# Side-chain replacements in a minibinder for a bacterial TolC family protein

Target, a bacterial TolC family protein: MVTPQGIENRLVALSKEVDESHQFLESAEYKYHTAKASYEIAIAQARLSFAGEKFRVQDVQDQALLICKDKYEALNVAEATVKAARANATRIRTQVDIARSIGTSVRASLEM

Starting binder: SEMAELFEELYELLEIIEEMIDESDDDEIQELLQDILNDVIATLFEAVKAYIKFKRRARRNSEEEEEEEEEEEE

Computed backbone of the complex, before any changes:
């Protein structure tokens, strides 16, 4: 049986989860954009190290990617983390919406 | 990675680019260097915006916790 106090307790707990999910998402986004900027800087430096020589564009790109492999992998992990953080924030928002809808229904029943 | 390390990496790249701009008369090389610089700065700007947003929320949460502790102690 769902009670007004039970819903209020759930909403309080969900409020904390909402705050934590936003903090995590914004941290993940910061790390993603930092990793992307760091990767772009490293790629630019690697490409410039071949400037002034007649290398094929693909050979330069291949060598730059080899030099920056660790940063490229870190960027991919950071991107996946953002996607996971967004999915978790969506899940928690859905739970909030459901709990609020139940609370509205419960309060309406008591007024009858 | 830390934001300070990111800016150190940027500084190193900018020194390289400035030297190449000063030494080159080739318009195609100058255009390439400018394009690289614009792309890097745009990406860095996104990182700074995300950092500020993250730090603003973290500061807000800490201030709320400190206010609650002060109220409990008084």
């Amino acid at each position: 049986m769902v009670t007004p106090q039970g819903i209020e307790n759930r909403l309080v707990a969900l409020s904390k989860e909402v705050d934590e999910s936003h903090q995590f998402l914004e941290s993940a986004e910061y790390k993603y954009h930092t990793a992307k900027a760091s990767y772009e800087i490293a790629i630019a430096q690697a490409r410039l190290s071949f400037a002034g020589e007649k290398f094929r564009v693909q050979d330069v790109q291949d060598q730059a990617l080899l030099i920056c492999k660790d940063k490229y992998e870190a960027l991919n992990v950071a991107e996946a983390t953002v996607k996971a953080a967004r999915a978790n924030a969506t899940r928690i928002r859905t739970q909030v919406d459901i709990a609020r809808s139940i609370g509205t229904s419960v309060r309406a029943s008591l007024e009858m | 990675s830390e934001m300070a390390e990111l800016f150190e990496e940027l500084y190193e790249l900018l020194e390289i680019i400035e030297e190449m701009i000063d030494e080159s008369d080739d318009d195609e090389i100058q255009e390439l260097l400018q394009d690289i610089l614009n792309d890097v700065i745009a990406t860095l700007f996104e990182a700074v915006k995300a950092y500020i947003k993250f730090k603003r929320r973290a500061r807000r949460n800490s201030e709320e916790e400190e206010e609650e502790e002060e109220e409990e102690e008084e």

None of these binders has been made or assayed; all structures and binding effects are predictions.

## Trial 1

The first template is the starting binder. Its M3 rests on target Y30, L44 grazes target A37, and A50 meets target Y30 and H33. If we make M3L, L44F and A50E, do we lose affinity?

Result: Yes, predicted affinity falls sharply, and the template stays. No reliable complex forms. A charge near target E29 or added bulk near target A37 could be responsible.

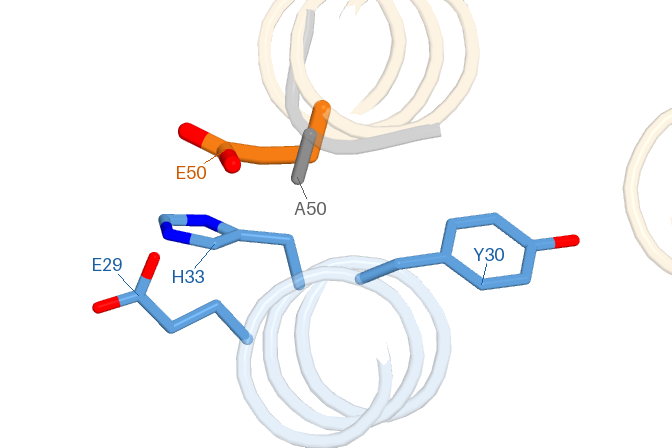
A50E beside target E29, Y30 and H33, with the old side chain gray, the new one orange and target residues blue. Each close-up shows one of several predicted models, with close polar atoms joined by dashes; the text counts only contacts that most of the models share.

## Trial 2

Binder E9 hydrogen-bonds to target S38 and Q45, touches target I41 and pairs with target K71. Binder L10 meets target I41, while R57 lies against target H22 and Q23 and forms a salt bridge with target E26. Does the variant with E9Q, L10M and R57I bind more tightly or more loosely?

Result: Much more loosely, by prediction, with no dependable pose. Isoleucine cannot make arginine's salt bridge, a possible cause among the three replacements.

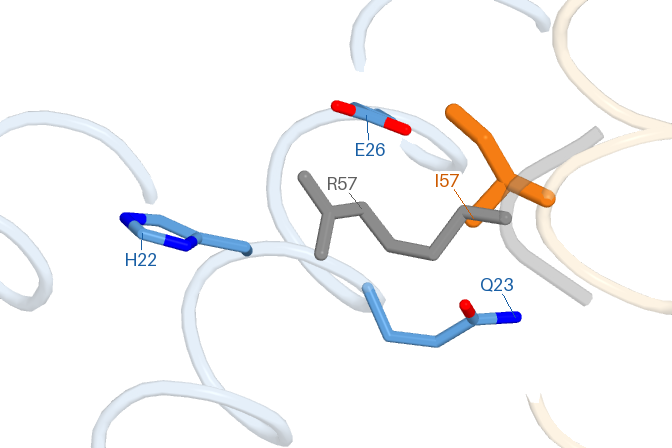
R57I overlaid on the earlier pose, near target H22, Q23 and E26.

## Trial 3

Binder S1 has no lasting contact, L6 covers target A37 and S38, and A47 meets target H33. Is binding diminished by S1T, L6D and A47K?

Result: Yes, predicted binding is greatly diminished, and the placement becomes uncertain. Burying charges at 6 and 47 probably costs too much, since both must shed water.

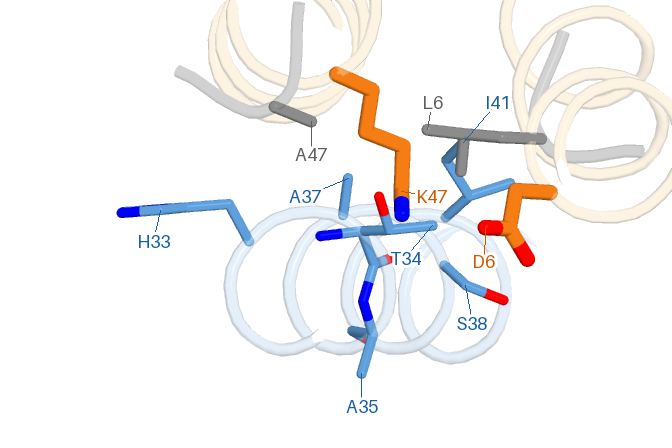
L6D and A47K overlaid on the earlier pose, near target H33, A37 and S38.

## Trial 4

Binder A50 sits against target Y30 and H33. Does A50H weaken or strengthen the grip?

Result: Neither; the modelled grip is essentially unchanged, so the template keeps alanine. The histidine touches and hydrogen-bonds to target H33 but leaves target Y30, perhaps an even trade.

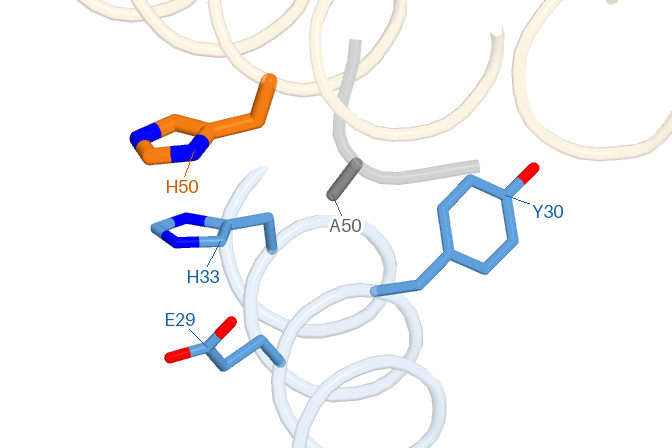
A50H beside target E29, Y30 and H33.

## Trial 5

Binder E12 brushes target Q45, I17 meets target L48, and V40 meets target I41. Would E12D, I17N and V40W help or hurt?

Result: They hurt badly in the prediction, leaving no credible pose. Tryptophan may crowd the space between the helices, and asparagine is a poor partner for the target's leucine.

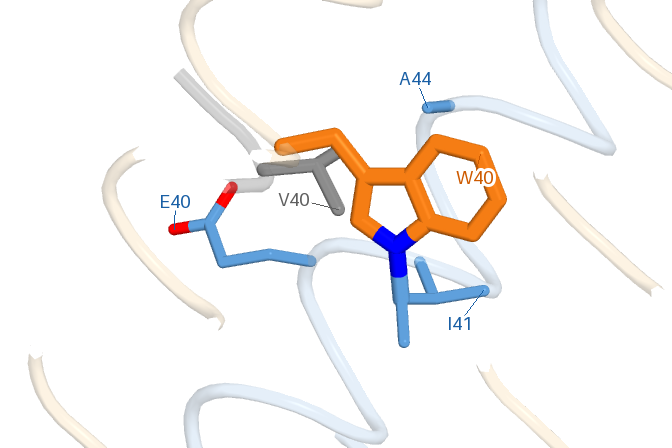
V40W beside target E40, I41 and A44.

## Trial 6

Binder F54, on the second helix, spans target E26, S27 and Y30. If we make F54N, do we lose affinity?

Result: Yes, computed affinity drops steeply. The binder shifts, and asparagine reaches only target Y30. The broad, nonpolar ring probably anchors this end of the interface.

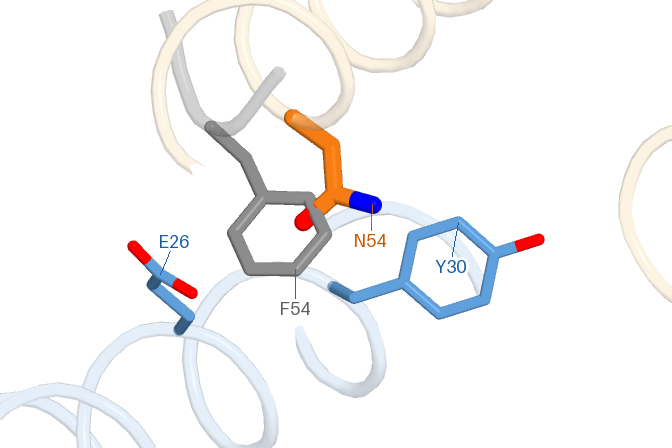
F54N near target E26 and Y30, with the old binder overlaid on the new pose.

## Trial 7

Binder I36 touches target L48, Y51 touches target Y30, and F54 covers target E26, S27 and Y30. Relative to the template, is the I36V, Y51M, F54L variant tighter or looser?

Result: Far looser, as modelled. Binder M51 and L54 keep the old partners, but V36 leaves target L48 and only skims target A44. Binder E2 and T43 gain hydrogen bonds, while L13 loses target Q45 and A50 loses target H33. The smaller side chains may fill the interface less well.

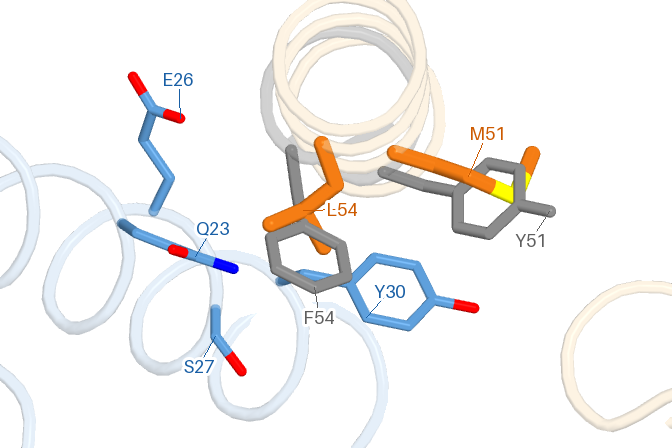
F54L and Y51M near target E26, S27 and Y30.

## Trial 8

Binder S1 is free of the target, E9 engages target S38, I41, Q45 and K71, and M20 meets target L48. Is binding diminished by S1D, E9Q and M20A?

Result: Yes, severely in the prediction, with no settled pose. Alanine may leave target L48 less covered, but the three effects cannot be separated here.

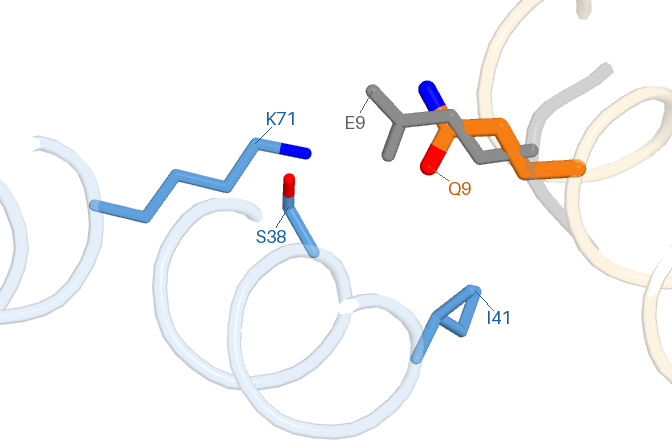
E9Q near target S38, I41 and K71.

## Trial 9

Binder I36 leans on target L48. Does I36W weaken or strengthen the grip?

Result: It greatly weakens the predicted grip, and no trustworthy complex emerges. The large, rigid ring is probably hard to fit where isoleucine sits.

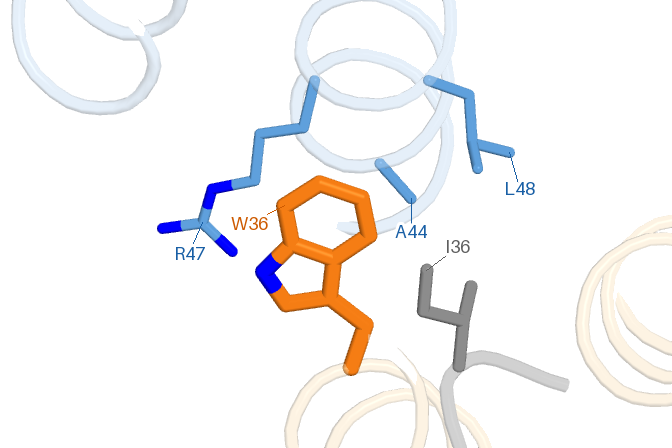
I36W beside target A44, R47 and L48.

## Trial 10

Binder E9 touches target I41, hydrogen-bonds to target S38 and Q45, and forms a salt bridge with target K71. Would E9Q alone help or hurt?

Result: It helps predicted binding, and this variant becomes the template. Glutamine keeps only target I41, so the contacts do not explain the gain. A neutral amide may be cheaper to bury beside isoleucine. The losses in trials 2 and 8 therefore probably arise from the accompanying replacements.

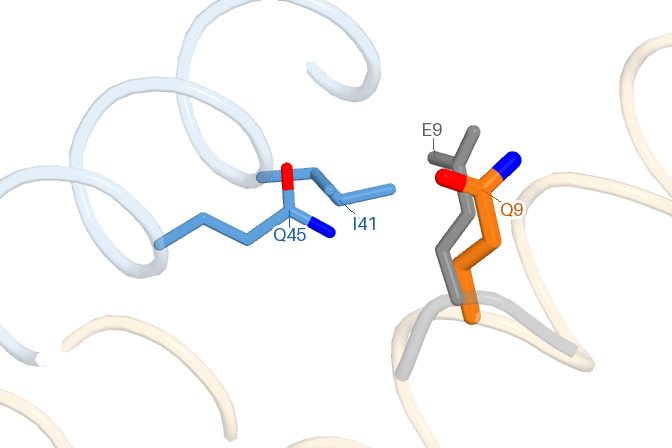
E9Q near target I41 and Q45, with the old binder overlaid on the new pose.

## Trial 11

Binder L10 meets target I41, I29 grazes target A51, and E65 has no steady partner. If we make L10M, I29K and E65T, do we lose affinity?

Result: No, predicted affinity is about level, and the template stands. Binder M10 keeps target I41, K29 lies along target A51 and F55, T65 stays free, and M3 gains target H33. Methionine appears to be an adequate nonpolar substitute at 10.

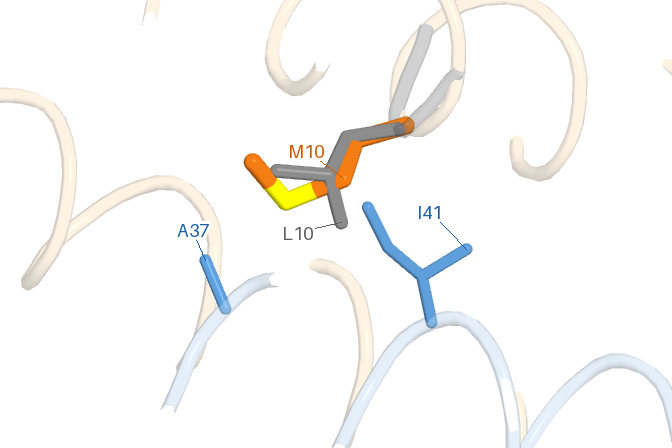
L10M beside target A37 and I41.

## Trial 12

In the current template, binder V40 lightly touches target A44. Is the V40M variant tighter or looser?

Result: Much looser, by prediction, with no reliable placement. Together with V40W in trial 5, this suggests that a light contact need not mean spare room.

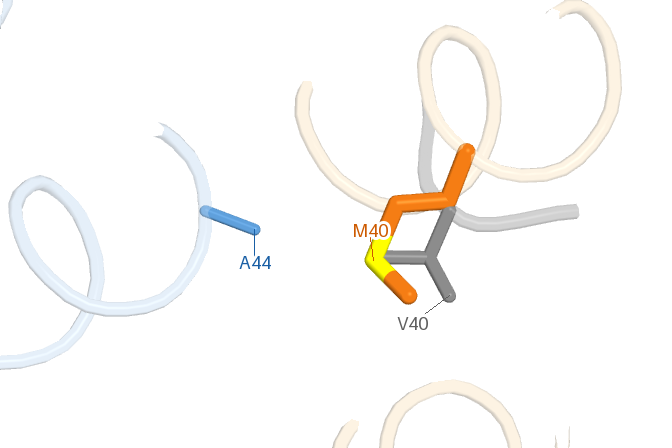
V40M facing target A44.

## Trial 13

Binder M20 meets target L48, I36 nestles among target A44, R47 and L48, and D39 forms a salt bridge with target R47. Is binding diminished by M20Y, I36V and D39N?

Result: Yes, modelled binding is far weaker and the pose is unresolved. Asparagine removes the charge facing target R47, valine offers less surface and tyrosine adds bulk; any could contribute.

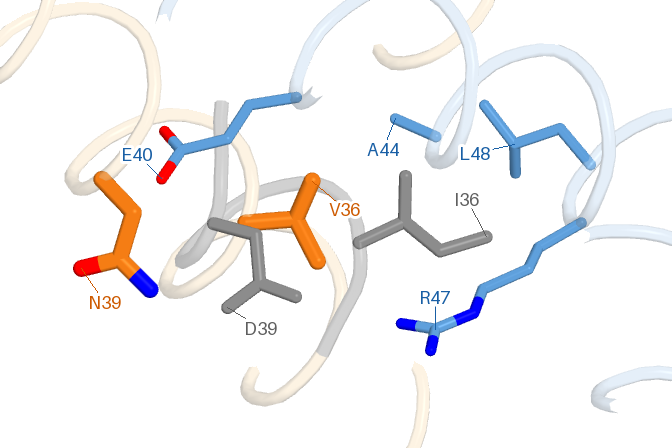
I36V and D39N near target A44, R47 and L48.

## Trial 14

Binder L6 touches target T34, S38 and I41. Binder L33 skims target L48 and A51, and A47 skims target A37. Do L6Q, L33Y and A47L weaken or strengthen the grip?

Result: They strengthen the predicted grip, and all three join the template. Binder Q6 hydrogen-bonds to the backbone of target T34 and lies against target A37 and I41. Binder Y33 and L47 turn their glancing contacts into full ones, although M20 loses target L48. Filled gaps and the new bond may both help, but no replacement can be credited alone.

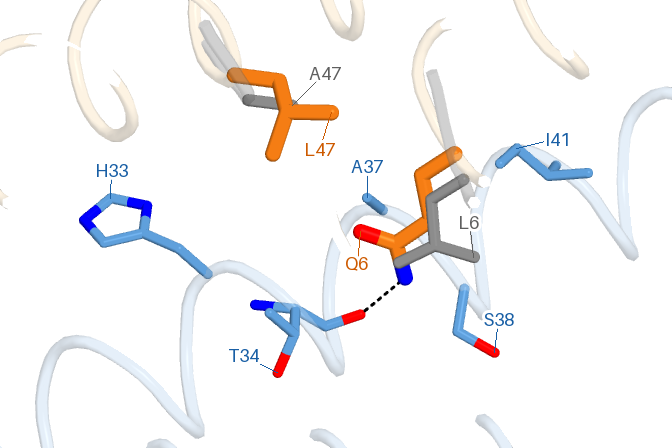
L6Q and A47L near target T34, A37 and I41.

## Trial 15

Binder I36 sits among target A44, R47 and L48. Would I36H help or hurt?

Result: It hurts predicted binding heavily. Histidine touches and hydrogen-bonds to target R47 but gives up target A44 and L48. Neighboring contacts rearrange, with binder L32 losing target A51 and V60. The polar bond apparently cannot repay the lost hydrophobic fit.

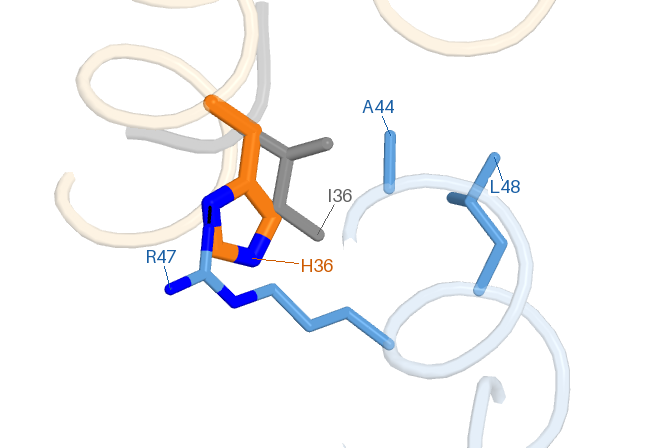
I36H beside target A44, R47 and L48.

## Trial 16

Binder L10 meets target I41, Y51 now has no steady partner, and F54 covers target E29, Y30 and H33. If we make L10M, Y51F and F54W, do we lose affinity?

Result: Yes, computed affinity falls. Binder M10 keeps its contact, F51 stays free and M20 regains target L48, but W54 retains only target Y30. The larger ring's poorer fit is the likeliest cause.

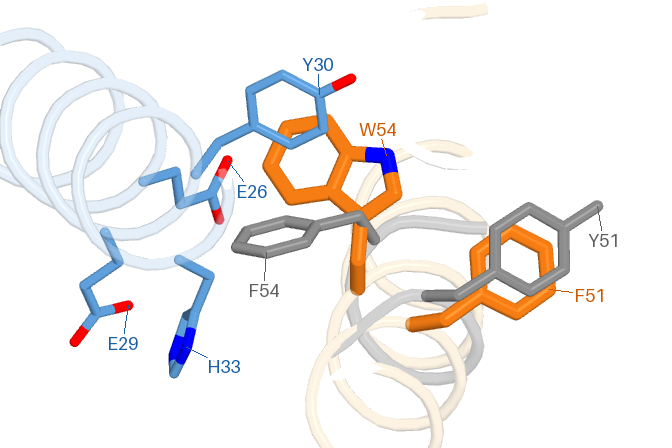
F54W and Y51F near target E29, Y30 and H33.

## Trial 17

Binder E5, early in the first helix, makes no lasting target contact. Is the E5P variant tighter or looser?

Result: Looser, as modelled. Proline makes no contact either, but binder E2 loses target T34, and M3 loses target Y30 and T34, despite gains elsewhere. Lacking a backbone NH, proline probably distorts the start of the helix.

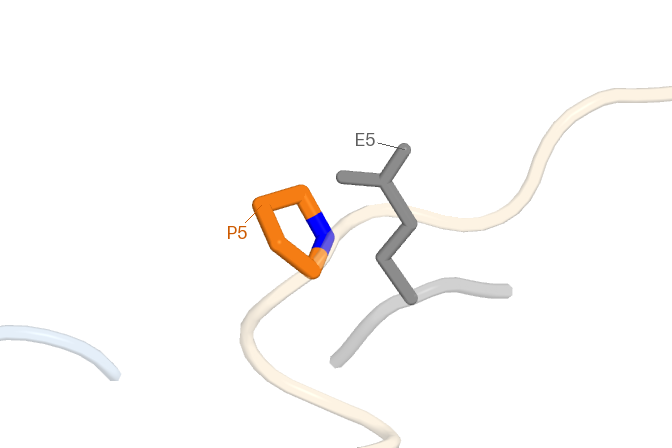
E5P with the old binder overlaid on the new pose and no target residue close enough to draw.

## Trial 18

Binder L13 rests against target I41 and Q45. Is binding diminished by L13E?

Result: Yes, predicted binding collapses, with no convincing pose. Glutamate probably buries an unpaired charge against a largely nonpolar surface.

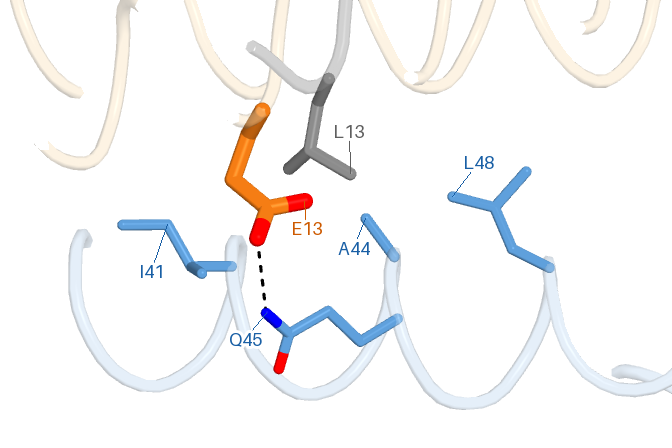
L13E among target I41, A44, Q45 and L48.

## Trial 19

Binder M3 touches target Y30 and T34, E28 touches target V57, and I36 meets target A44, R47 and L48. Do M3Q, E28R and I36W weaken or strengthen the grip?

Result: They weaken the predicted grip. Binder Q3 loses target T34, R28 loses target V57, and W36 loses target A44. Unlike in trial 9, tryptophan is accommodated, but other contacts rearrange, and the cost may be shared among all three replacements.

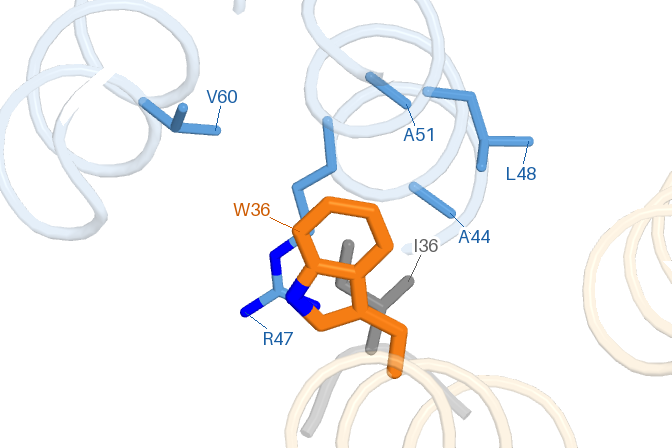
I36W near target A44, R47 and L48.

## What the predictions favor

The best design is the template from trial 14, carrying L6Q, E9Q, L33Y and A47L. Its modelled interface is confident, and it is predicted to bind far better than the starting binder.

Final binder: SEMAEQFEQLYELLEIIEEMIDESDDDEIQELYQDILNDVIATLFELVKAYIKFKRRARRNSEEEEEEEEEEEE

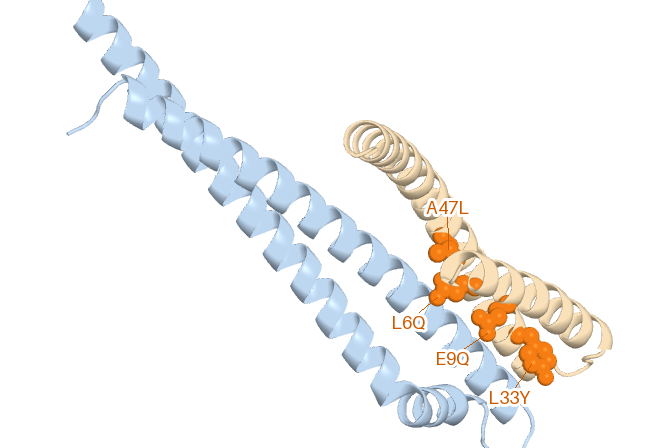
The final complex, with the target pale blue, the binder pale orange and the replaced side chains as orange spheres.

The predictions favor closely fitted nonpolar side chains along the target's helical face: binder L10 and L13 on target I41, I17 and I36 on target L48, and F54 over target Y30 and H33. Neutral glutamine suits position 9. Binder Q6, Y33 and L47 are favored as a set, adding a backbone hydrogen bond and fuller packing. Salt bridges flank this core, from binder D35 and D39 to target R47 and from binder K53 and R57 to target E29, though their individual worth is untested.

The predictions argue against a charge at 13, and probably at 6 or 47, extra bulk at 40, rings at 36, proline at 5, and giving up phenylalanine at 54. This target appears to reward snug packing more than additional polar contacts.